The target is a bacterial SnoaL-like domain-containing protein: MLTQEAIKELAIDWYKKLDVHVPMVEVLPLLADAELEMVFPEATVYGYAGFEGWFQRVIRIFFDEVHTVKSVESEISGDKATVKVVVQWEASVWNAPEPFSKRIKCDAFQTWEVKLNDAGKVIISKYIVDGLEYHEGSATL

The starting binder is an antibody Fv: VH: EVQLQESGAELMKPGASVKISCKATGYSITSRWMEWIKQRPGHSLEWIGEIFPGTGRTYYNEKVKGKVTFTADASSNTAYMQLSSLTSEDSAVYYCARGNYYPGYWGQGTTLTVSS VL: DIELTQSPATLSVTPGDSVSLSCRASQSIFSSLHWYQQKSHESPRLLIKYASESMSGIPSRFSGSGSGTDFTLSINSVETEDFGVYFCQQSDGIPRTFGGGTKLDIK

The two are predicted to dock like this:
């Protein structure tokens, strides 16, 4: 049964996995495949294949990532929900051959669609980064 | 600079309706949520609800369901709150405010007095 | 609804004192807690967003801390301009809710 607690646990688990750059096999169970749509500032990707391309690029570019969940608000309808997430994202990036890395710190405002899969687990079927608000002193993308 | 200018004070009789306006400058109201907040004298702040003028989506506090209606006009960059079937319990200061889920920029407040 | 309980209701202090104002949520709201100052006959003013992030132009003597359910607004060395009412507000759920306020009075 889909609950607000399960959705909050999904959000926490998702960002923990992103922070430590887990292997793909550990992230994919949190995502739909055929209907997965992810909208990032730089690209829209679909399914596991699209996510893999995005994820492999991100883990090469960004390091020392920290996601801090600020809000998880959901509207549940049956076994589906629309979720609004606010998460603080920190990451470092190094543009070779620059002598120093740059630090990004921003709030990401996101809209997800989640649902229960056949095994009764909550998965993300739509993941939209609606916008970023950079903190003072942050590098920008 | 973001500014929110509310309509002037209202003196109303029980049973009437009133429409409070909130004109925004310094940004487009279609890009942000607009919050509406009530404050009775000597009391805390009470959230009435919010509207996203870009889509017309609204959320209302259940305590005011059926009493309050939000609208917005993108061409005049103005949000509106209508209160119906006024009672003395509606006497308060009403604020509009803008923020991403929290009121960061506040109007000056509109005092509504409902007297018999 | 997410209930926010502020304590104390009134706090009487002498300018120069340091104080802490408490806000407790009825359930975890992560860091979706914001602090406002309201002086007599004025609109509220946002001081701190997301528990600890000071708004531009807010004196450094104001700071916020906490996450989950327990939040604190600290004022180091209170000044006469700081007297008024302080409210906390949560944005993790609908309806958005405010605490009952803490009145900061001169002793």
């Amino acid at each position: 049964m889909l609950t607000q607690e399960a959705i909050k646990e999904l959000a926490i688990d998702w960002y923990k996995k992103l922070d430590v750059h887990v292997p793909m096999v550990e992230v994919l169970p949190l995502l739909a495949d055929a209907e997965l749509e992810m909208v990032f500032p730089e690209a829209t990707v679909y399914g596991y294949a699209g996510f893999e391309g995005w994820f492999q690029r991100v883990i090469r570019i960004f390091f020392d990532e920290v996601h801090t969940v600020k809000s998880v608000e959901s509207e549940i309808s049956g076994d589906k929900a629309t979720v609004k997430v606010v998460v603080q994202w920190e990451a470092s990036v190094w543009n070779a051959p620059e002598p120093f890395s740059k630090r990004i710190k921003c709030d990401a405002f996101q809209t997800w669609e989640v649902k229960l899969n056949d095994a009764g687990k909550v998965i993300i079927s739509k993941y939209i980064v609606d916008g970023l608000e950079y903190h003072e002193g942050s590098a920008t993308l | 600079e973001v500014q929110l200018q509310e309509s002037g004070a209202e003196l109303m009789k029980p049973g009437a309706s009133v429409k409070i306006s909130c004109k925004a400058t310094g940004y487009s109201i279609t890009s942000r949520w607009m919050e509406w907040i009530k404050q009775r004298p000597g009391h805390s702040l009470e959230w009435i609800g919010e509207i996203f003028p870009g889509t017309g989506r609204t959320y209302y506090n259940e305590k005011v369901k059926g009493k309050v209606t939000f609208t917005a006009d993108a061409s005049s960059n103005t949000a509106y709150m209508q209160l119906s079937s006024l009672t003395s319990e509606d006497s308060a200061v009403y604020y509009c405010a803008r923020g991403n889920y929290y009121p960061g920029y506040w109007g000056q407040g509109t005092t509504l007095t409902v007297s018999s | 609804d997410i209930e926010l309980t502020q304590s104390p209701a009134t706090l009487s202090v002498t300018p120069g004192d340091s104080v802490s104002l408490s806000c407790r949520a009825s359930q975890s709201i992560f860091s979706s807690l914001h602090w406002y100052q309201q002086k007599s006959h004025e609109s509220p003013r946002l001081l701190i967003k997301y528990a600890s992030e000071s708004m531009s132009g807010i004196p450094s003597r104001f700071s916020g801390s906490g996450s989950g359910t327990d939040f604190t607004l600290s004022i180091n060395s209170v000044e006469t301009e700081d007297f008024g009412v302080y409210f906390c507000q949560q944005s993790d759920g609908i309806p958005r809710t405010f605490g009952g306020g803490t009145k900061l009075d001169i002793k």

The site lies mainly on the target's strands, taking in V69 to E75, K84 to Q88, D107 to T111, D130 and E133, with helical Q4, K8 and I12 and loop residue H135 alongside. Antibody residues carry H: or L: for heavy or light chain, target residues have no prefix, and numbering is sequential along each chain. All structures and binding outcomes here are predicted, not measured.

Each mutant is built on the best design so far, called the reference, and compared with it. The starting Fv is the first reference.

The mutant H:Y101K/L:R96N decreases predicted affinity. In the reference, H:Y101 of CDR-H3 lies against K84, V86 and F109, while L:R96 of CDR-L3 forms a salt bridge with E73. Lysine brings positive charge toward K84 in place of a broad ring, and asparagine has no charge to offer E73. Either could be costly, but the mutant yields no reliable model of the complex.

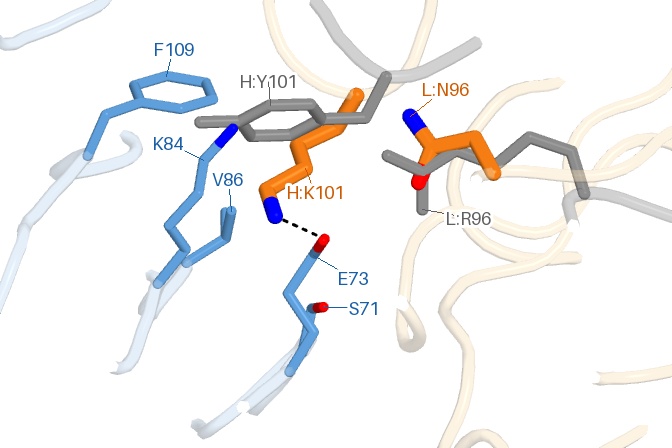
H:Y101K/L:R96N near S71, E73, K84, V86 and F109, with old side chains gray, new ones orange and target residues blue. The close-ups each come from a single predicted structure, whose polar contacts are dashed; the description keeps to bonds found in a majority of the models.

With H:Y59N/H:Y101F/L:S32G, predicted affinity also decreases, and the binding orientation is uncertain. The substitutions shorten the CDR-H2 side chain that hydrogen-bonds to E75, remove the hydroxyl from H:Y101, and delete the CDR-L1 side chain resting against S71. Glycine may also loosen the backbone that hydrogen-bonds to K70. Their effects cannot be separated.

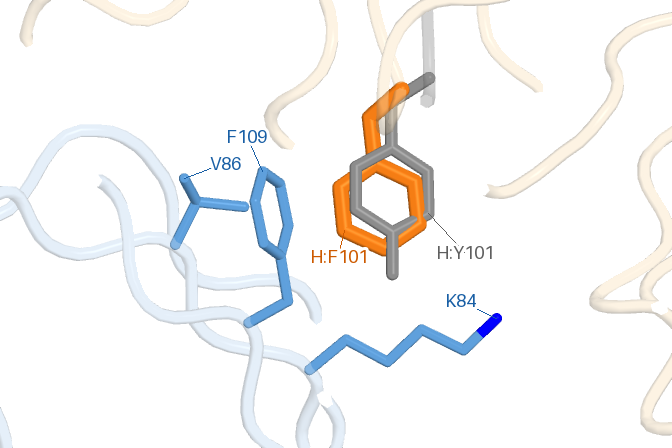
H:Y101F with K84, V86 and F109.

L:R96M alone decreases predicted affinity, again without a dependable complex. The arginine pairs with E73 but also sits near the like charge of K84. Methionine keeps a long, flexible side chain while removing both charge interactions, so the result suggests that attraction to E73 outweighs repulsion from K84.

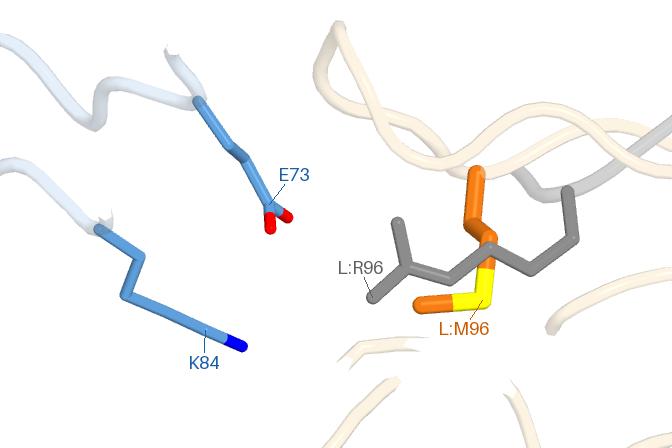
L:R96M with E73 and K84.

Predicted affinity increases with L:I94F. In CDR-L3, isoleucine packs against E73, whereas phenylalanine only grazes Q4, E73 and S74. Nearby, L:D92 trades its hydrogen bond to S71 for packing, and L:S32 loses a hydrogen bond to the K70 backbone. These contacts do not account for the gain. The mutant becomes the reference.

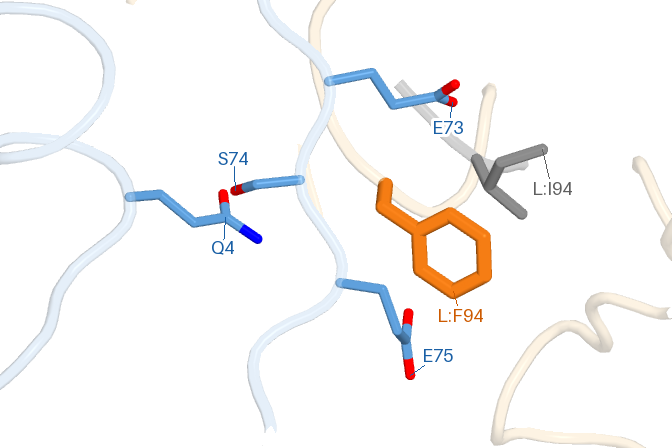
L:I94F with Q4, E73, S74 and E75.

H:N100H/L:S91R/L:R96K increases predicted affinity further. L:K96 preserves the salt bridge to E73, consistent with a need for positive charge rather than arginine specifically. L:R91 makes a backbone hydrogen bond with S71, which serine only brushed, and H:100 shifts its light contact from K84 to F109 and E133.

Elsewhere, H:Y102 gains packing and a hydrogen bond with E133, and L:S31 pairs its backbone with that of K70, although L:D92 no longer packs against S71. The benefit may come from better seating of the loops. No single substitution can be credited, and all three are carried forward.

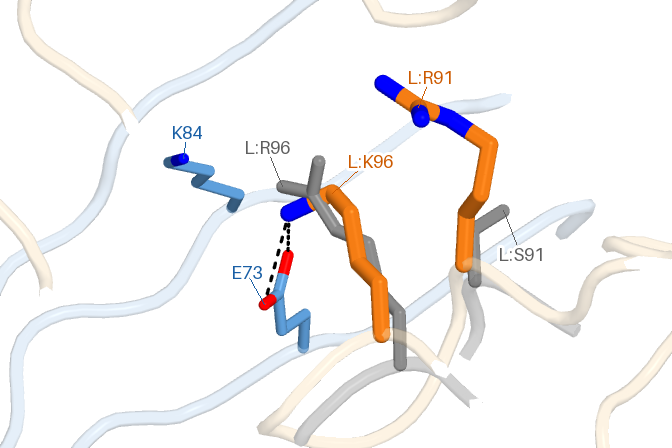
L:R96K and L:S91R with E73 and K84.

A large decrease in predicted affinity follows H:W33Y/L:R91P/L:G93S, which has no trustworthy bound model. Tyrosine shrinks the CDR-H1 ring lying against K84, and serine adds a side chain where glycine skims E73. Proline lacks an amide hydrogen and restricts the backbone, so it could disturb the bond between L:91 and S71. That explanation is plausible but not tested alone.

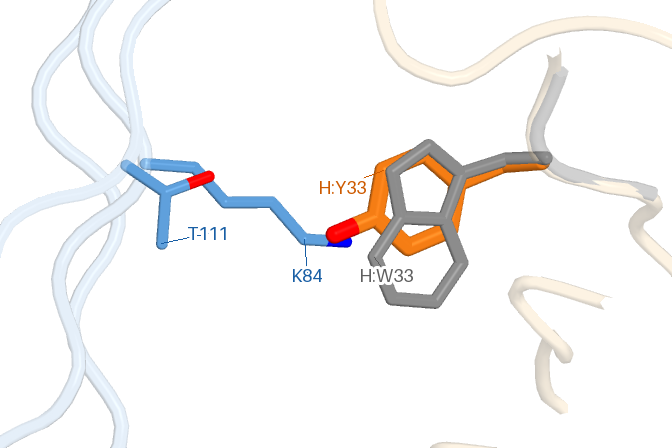
H:W33Y with K84 and T111, the mutant laid onto the reference pose.

For L:G93S/L:F94R, predicted affinity increases. L:F94, which by this stage packs against E75, gives way to an arginine that forms a salt bridge with E73, a natural match for this acidic stretch of strand. L:S93 makes only glancing contact with Q4.

The heavy chain adjusts too. H:R57 recovers the salt bridge to E75 seen in the starting Fv, H:H100 makes a backbone hydrogen bond with K84, and H:Y101 bonds to the Q110 backbone. In exchange, K84 loses its contacts with H:W33 and H:E50, and H:Y102 stops packing against E133. The new charge pairing is a likely contributor, and the double mutant becomes the reference.

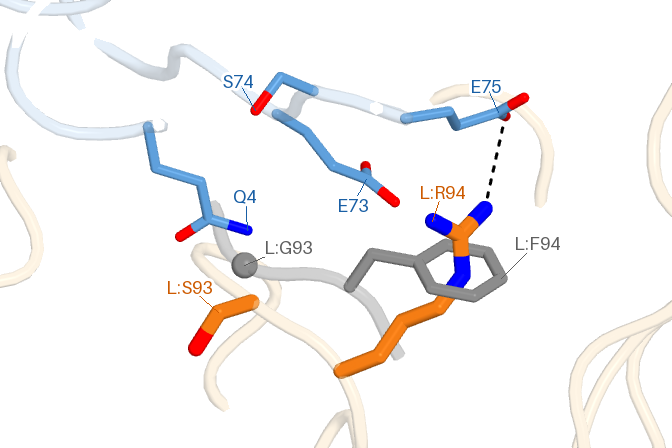
L:F94R and L:G93S with Q4, E73, S74 and E75.

H:Y59L/L:F30L/L:Y50F leaves predicted affinity essentially unchanged. Leucine at H:59 still packs against E75. In CDR-L2, L:F50 keeps the tyrosine's contacts with K70, V86 and F109 and adds S71, suggesting that the hydroxyl is dispensable. L:F30 spans K8, I12, V69, K70 and V72, whereas the smaller leucine reaches only S71 and V72. H:Y102 regains packing with E133, so gains and losses may cancel. The reference is retained.

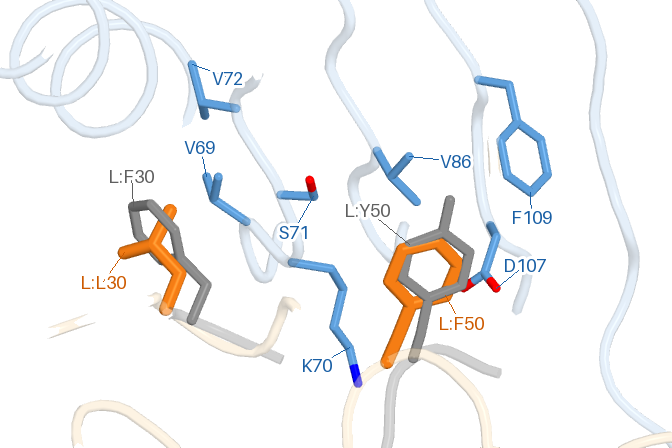
L:F30L and L:Y50F with V69, K70, S71, V72, V86, D107 and F109.

Predicted affinity decreases sharply with H:H100Y/L:S31Y/L:Y50M. H:Y100 keeps the backbone bond to K84, and adds packing there and a hydrogen bond to T111. The light chain, however, loses ground. L:Y31 still touches K70 but no longer pairs with its backbone, L:M50 fails to reach F109, L:S32 releases S71, and L:F30 leaves V72. A bulky residue at L:31 may unseat CDR-L1, though the lost ring at L:50 could also be responsible.

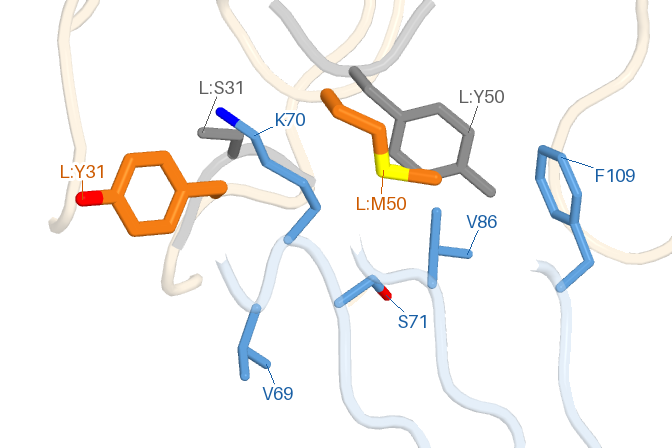
L:Y50M and L:S31Y with V69, K70, S71, V86 and F109.

The single substitution L:E53Y greatly decreases predicted affinity. This CDR-L2 glutamate forms a salt bridge with K70 and packs against H135, while lying near the like charge of D107. Tyrosine keeps only the H135 contact. The bridge from H:R57 to E75 and the packing of L:F30 against V72 also disappear. Pairing with K70 appears to be worth more than relief from D107, perhaps because it helps position the whole Fv.

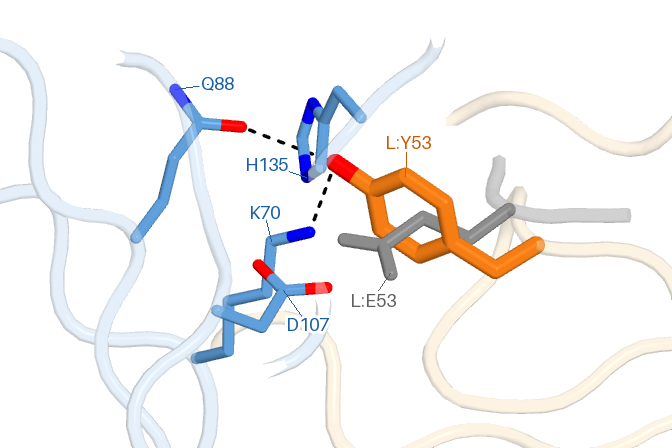
L:E53Y with K70, Q88, D107 and H135.

H:Y101F/H:Y102R/L:R91S brings a steep decrease in predicted affinity, and the complex cannot be modelled with confidence. In the reference, H:Y101 hydrogen-bonds to T111, D130 and the Q110 backbone, and phenylalanine has no hydroxyl for such bonds. Arginine replaces the H:Y102 ring that lies against F109 and bonds to E133. Since L:R91 now only brushes S71 and E73, the CDR-H3 substitutions are the likelier causes.

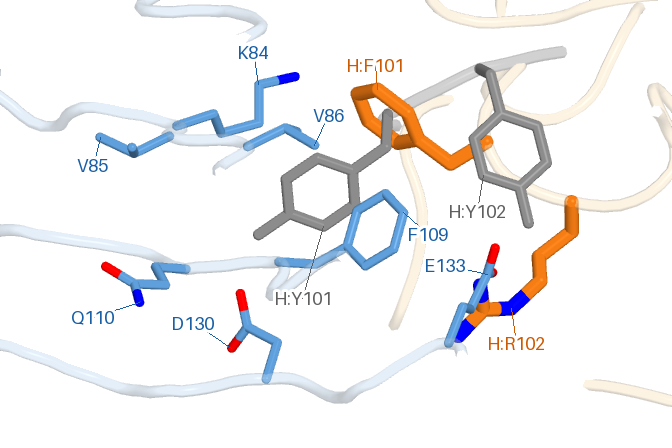
H:Y101F and H:Y102R with K84, V85, V86, F109, Q110, D130 and E133, the mutant laid onto the reference pose.

H:Y101H by itself decreases predicted affinity by a wide margin. Histidine still meets F109, but it loses the packing against K84 and V86 and the hydrogen bonds to Q110, T111 and D130. Its neighbors suffer as well: H:H100 loses its backbone bond to K84, and H:Y102 leaves F109. A polar aromatic ring is apparently not enough. The position seems to need tyrosine's combination of reach, nonpolar surface and terminal hydroxyl.

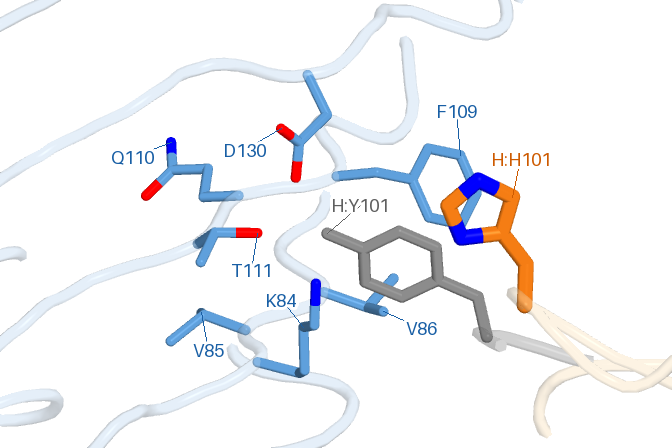
H:Y101H with K84, V85, V86, F109, Q110, T111 and D130.

With L:R94T, predicted affinity decreases substantially. Threonine hydrogen-bonds to E73 and E75, H:W33 returns to K84, and L:D92 bonds to the V72 backbone. Yet the salt bridge from L:94 to E73 is gone, as is that from H:R57 to E75. Neutral hydrogen bonds seem a poor replacement for charge pairing here. Because L:S93 is unchanged, this mutant isolates the value of the arginine.

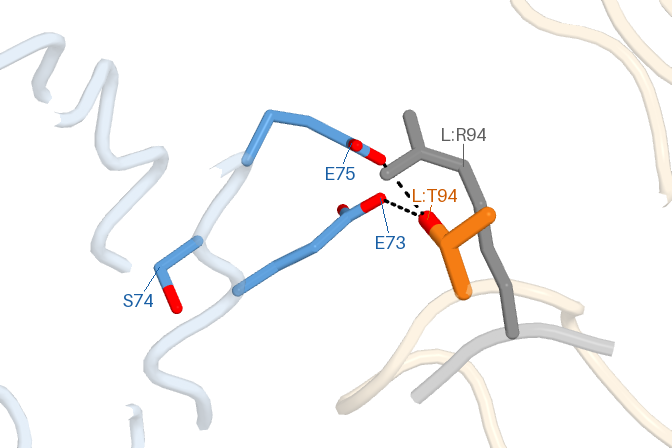
L:R94T with E73, S74 and E75.

The pair L:F30Y/L:R94Y likewise causes a large decrease in predicted affinity and gives no reliable complex. Tyrosine at L:94 forfeits the charge facing E73. At L:30, it adds a hydroxyl to a ring lying among K8, I12, V69, K70 and V72, where a polar group may be hard to accommodate. The lost arginine could suffice as an explanation, so the effect of L:F30Y remains uncertain.

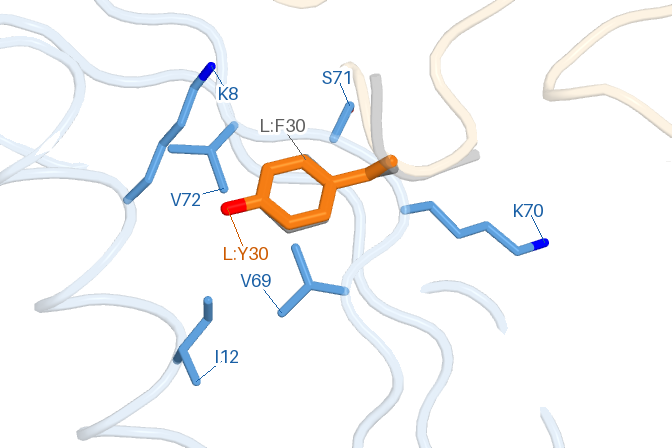
L:F30Y with K8, I12, V69, K70, S71 and V72.

Predicted affinity decreases with H:W33F/L:R94I. Tryptophan at H:33 packs against E75 in the reference, whereas phenylalanine just grazes K84. Isoleucine makes only light contact with E73 and E75. New contacts from H:Y102 to E133 and from L:D92 to the V72 backbone apparently do not make up for the missing salt bridge and smaller ring. The contacts leave unclear why the decrease is milder than with threonine.

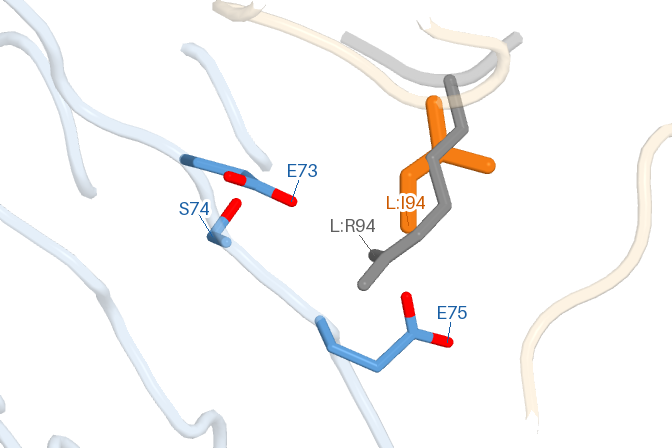
L:R94I with E73, S74 and E75.

The best design overall is therefore the reference carrying H:N100H/L:S91R/L:G93S/L:I94R/L:R96K relative to the start. Its interface is modelled with confidence, and its predicted affinity is far higher than that of the starting Fv.

Its sequence is: VH: EVQLQESGAELMKPGASVKISCKATGYSITSRWMEWIKQRPGHSLEWIGEIFPGTGRTYYNEKVKGKVTFTADASSNTAYMQLSSLTSEDSAVYYCARGHYYPGYWGQGTTLTVSS VL: DIELTQSPATLSVTPGDSVSLSCRASQSIFSSLHWYQQKSHESPRLLIKYASESMSGIPSRFSGSGSGTDFTLSINSVETEDFGVYFCQQRDSRPKTFGGGTKLDIK

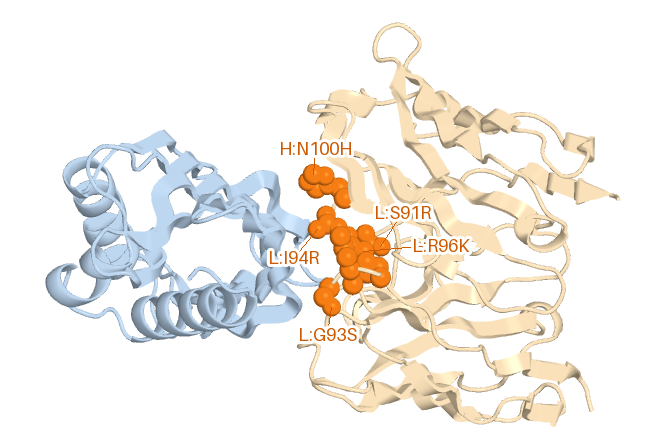
The whole final complex, with the target pale blue, the binder pale orange and side chains that differ from the start as orange spheres.

For this target, the predictions favor charge matching along the strand from K70 to E75. E73 is best met by positive side chains, arginine at L:94 and lysine or arginine at L:96, while K70 calls for the glutamate at L:53. The modelled salt bridges from H:R57 to E75, L:D92 to K8 and L:K49 to E133 extend this pattern, although none is tested directly.

The surface formed by K84, V86 and F109 favors tyrosine at H:101, whose hydroxyl can reach polar groups around Q110, T111 and D130. Rings at H:102 and L:50 also cover F109, and the serines at L:31 and L:32 pair their backbones with K70. Leucine at H:59 and L:30 and phenylalanine at L:50 are tolerated in combination.

The clearest things to avoid are neutralizing L:53, L:94 or L:96, even where a like charge lies nearby, and shortening H:Y101. Proline at L:91 and a bulky residue at L:31 are also suspect, on the weaker evidence of combined substitutions.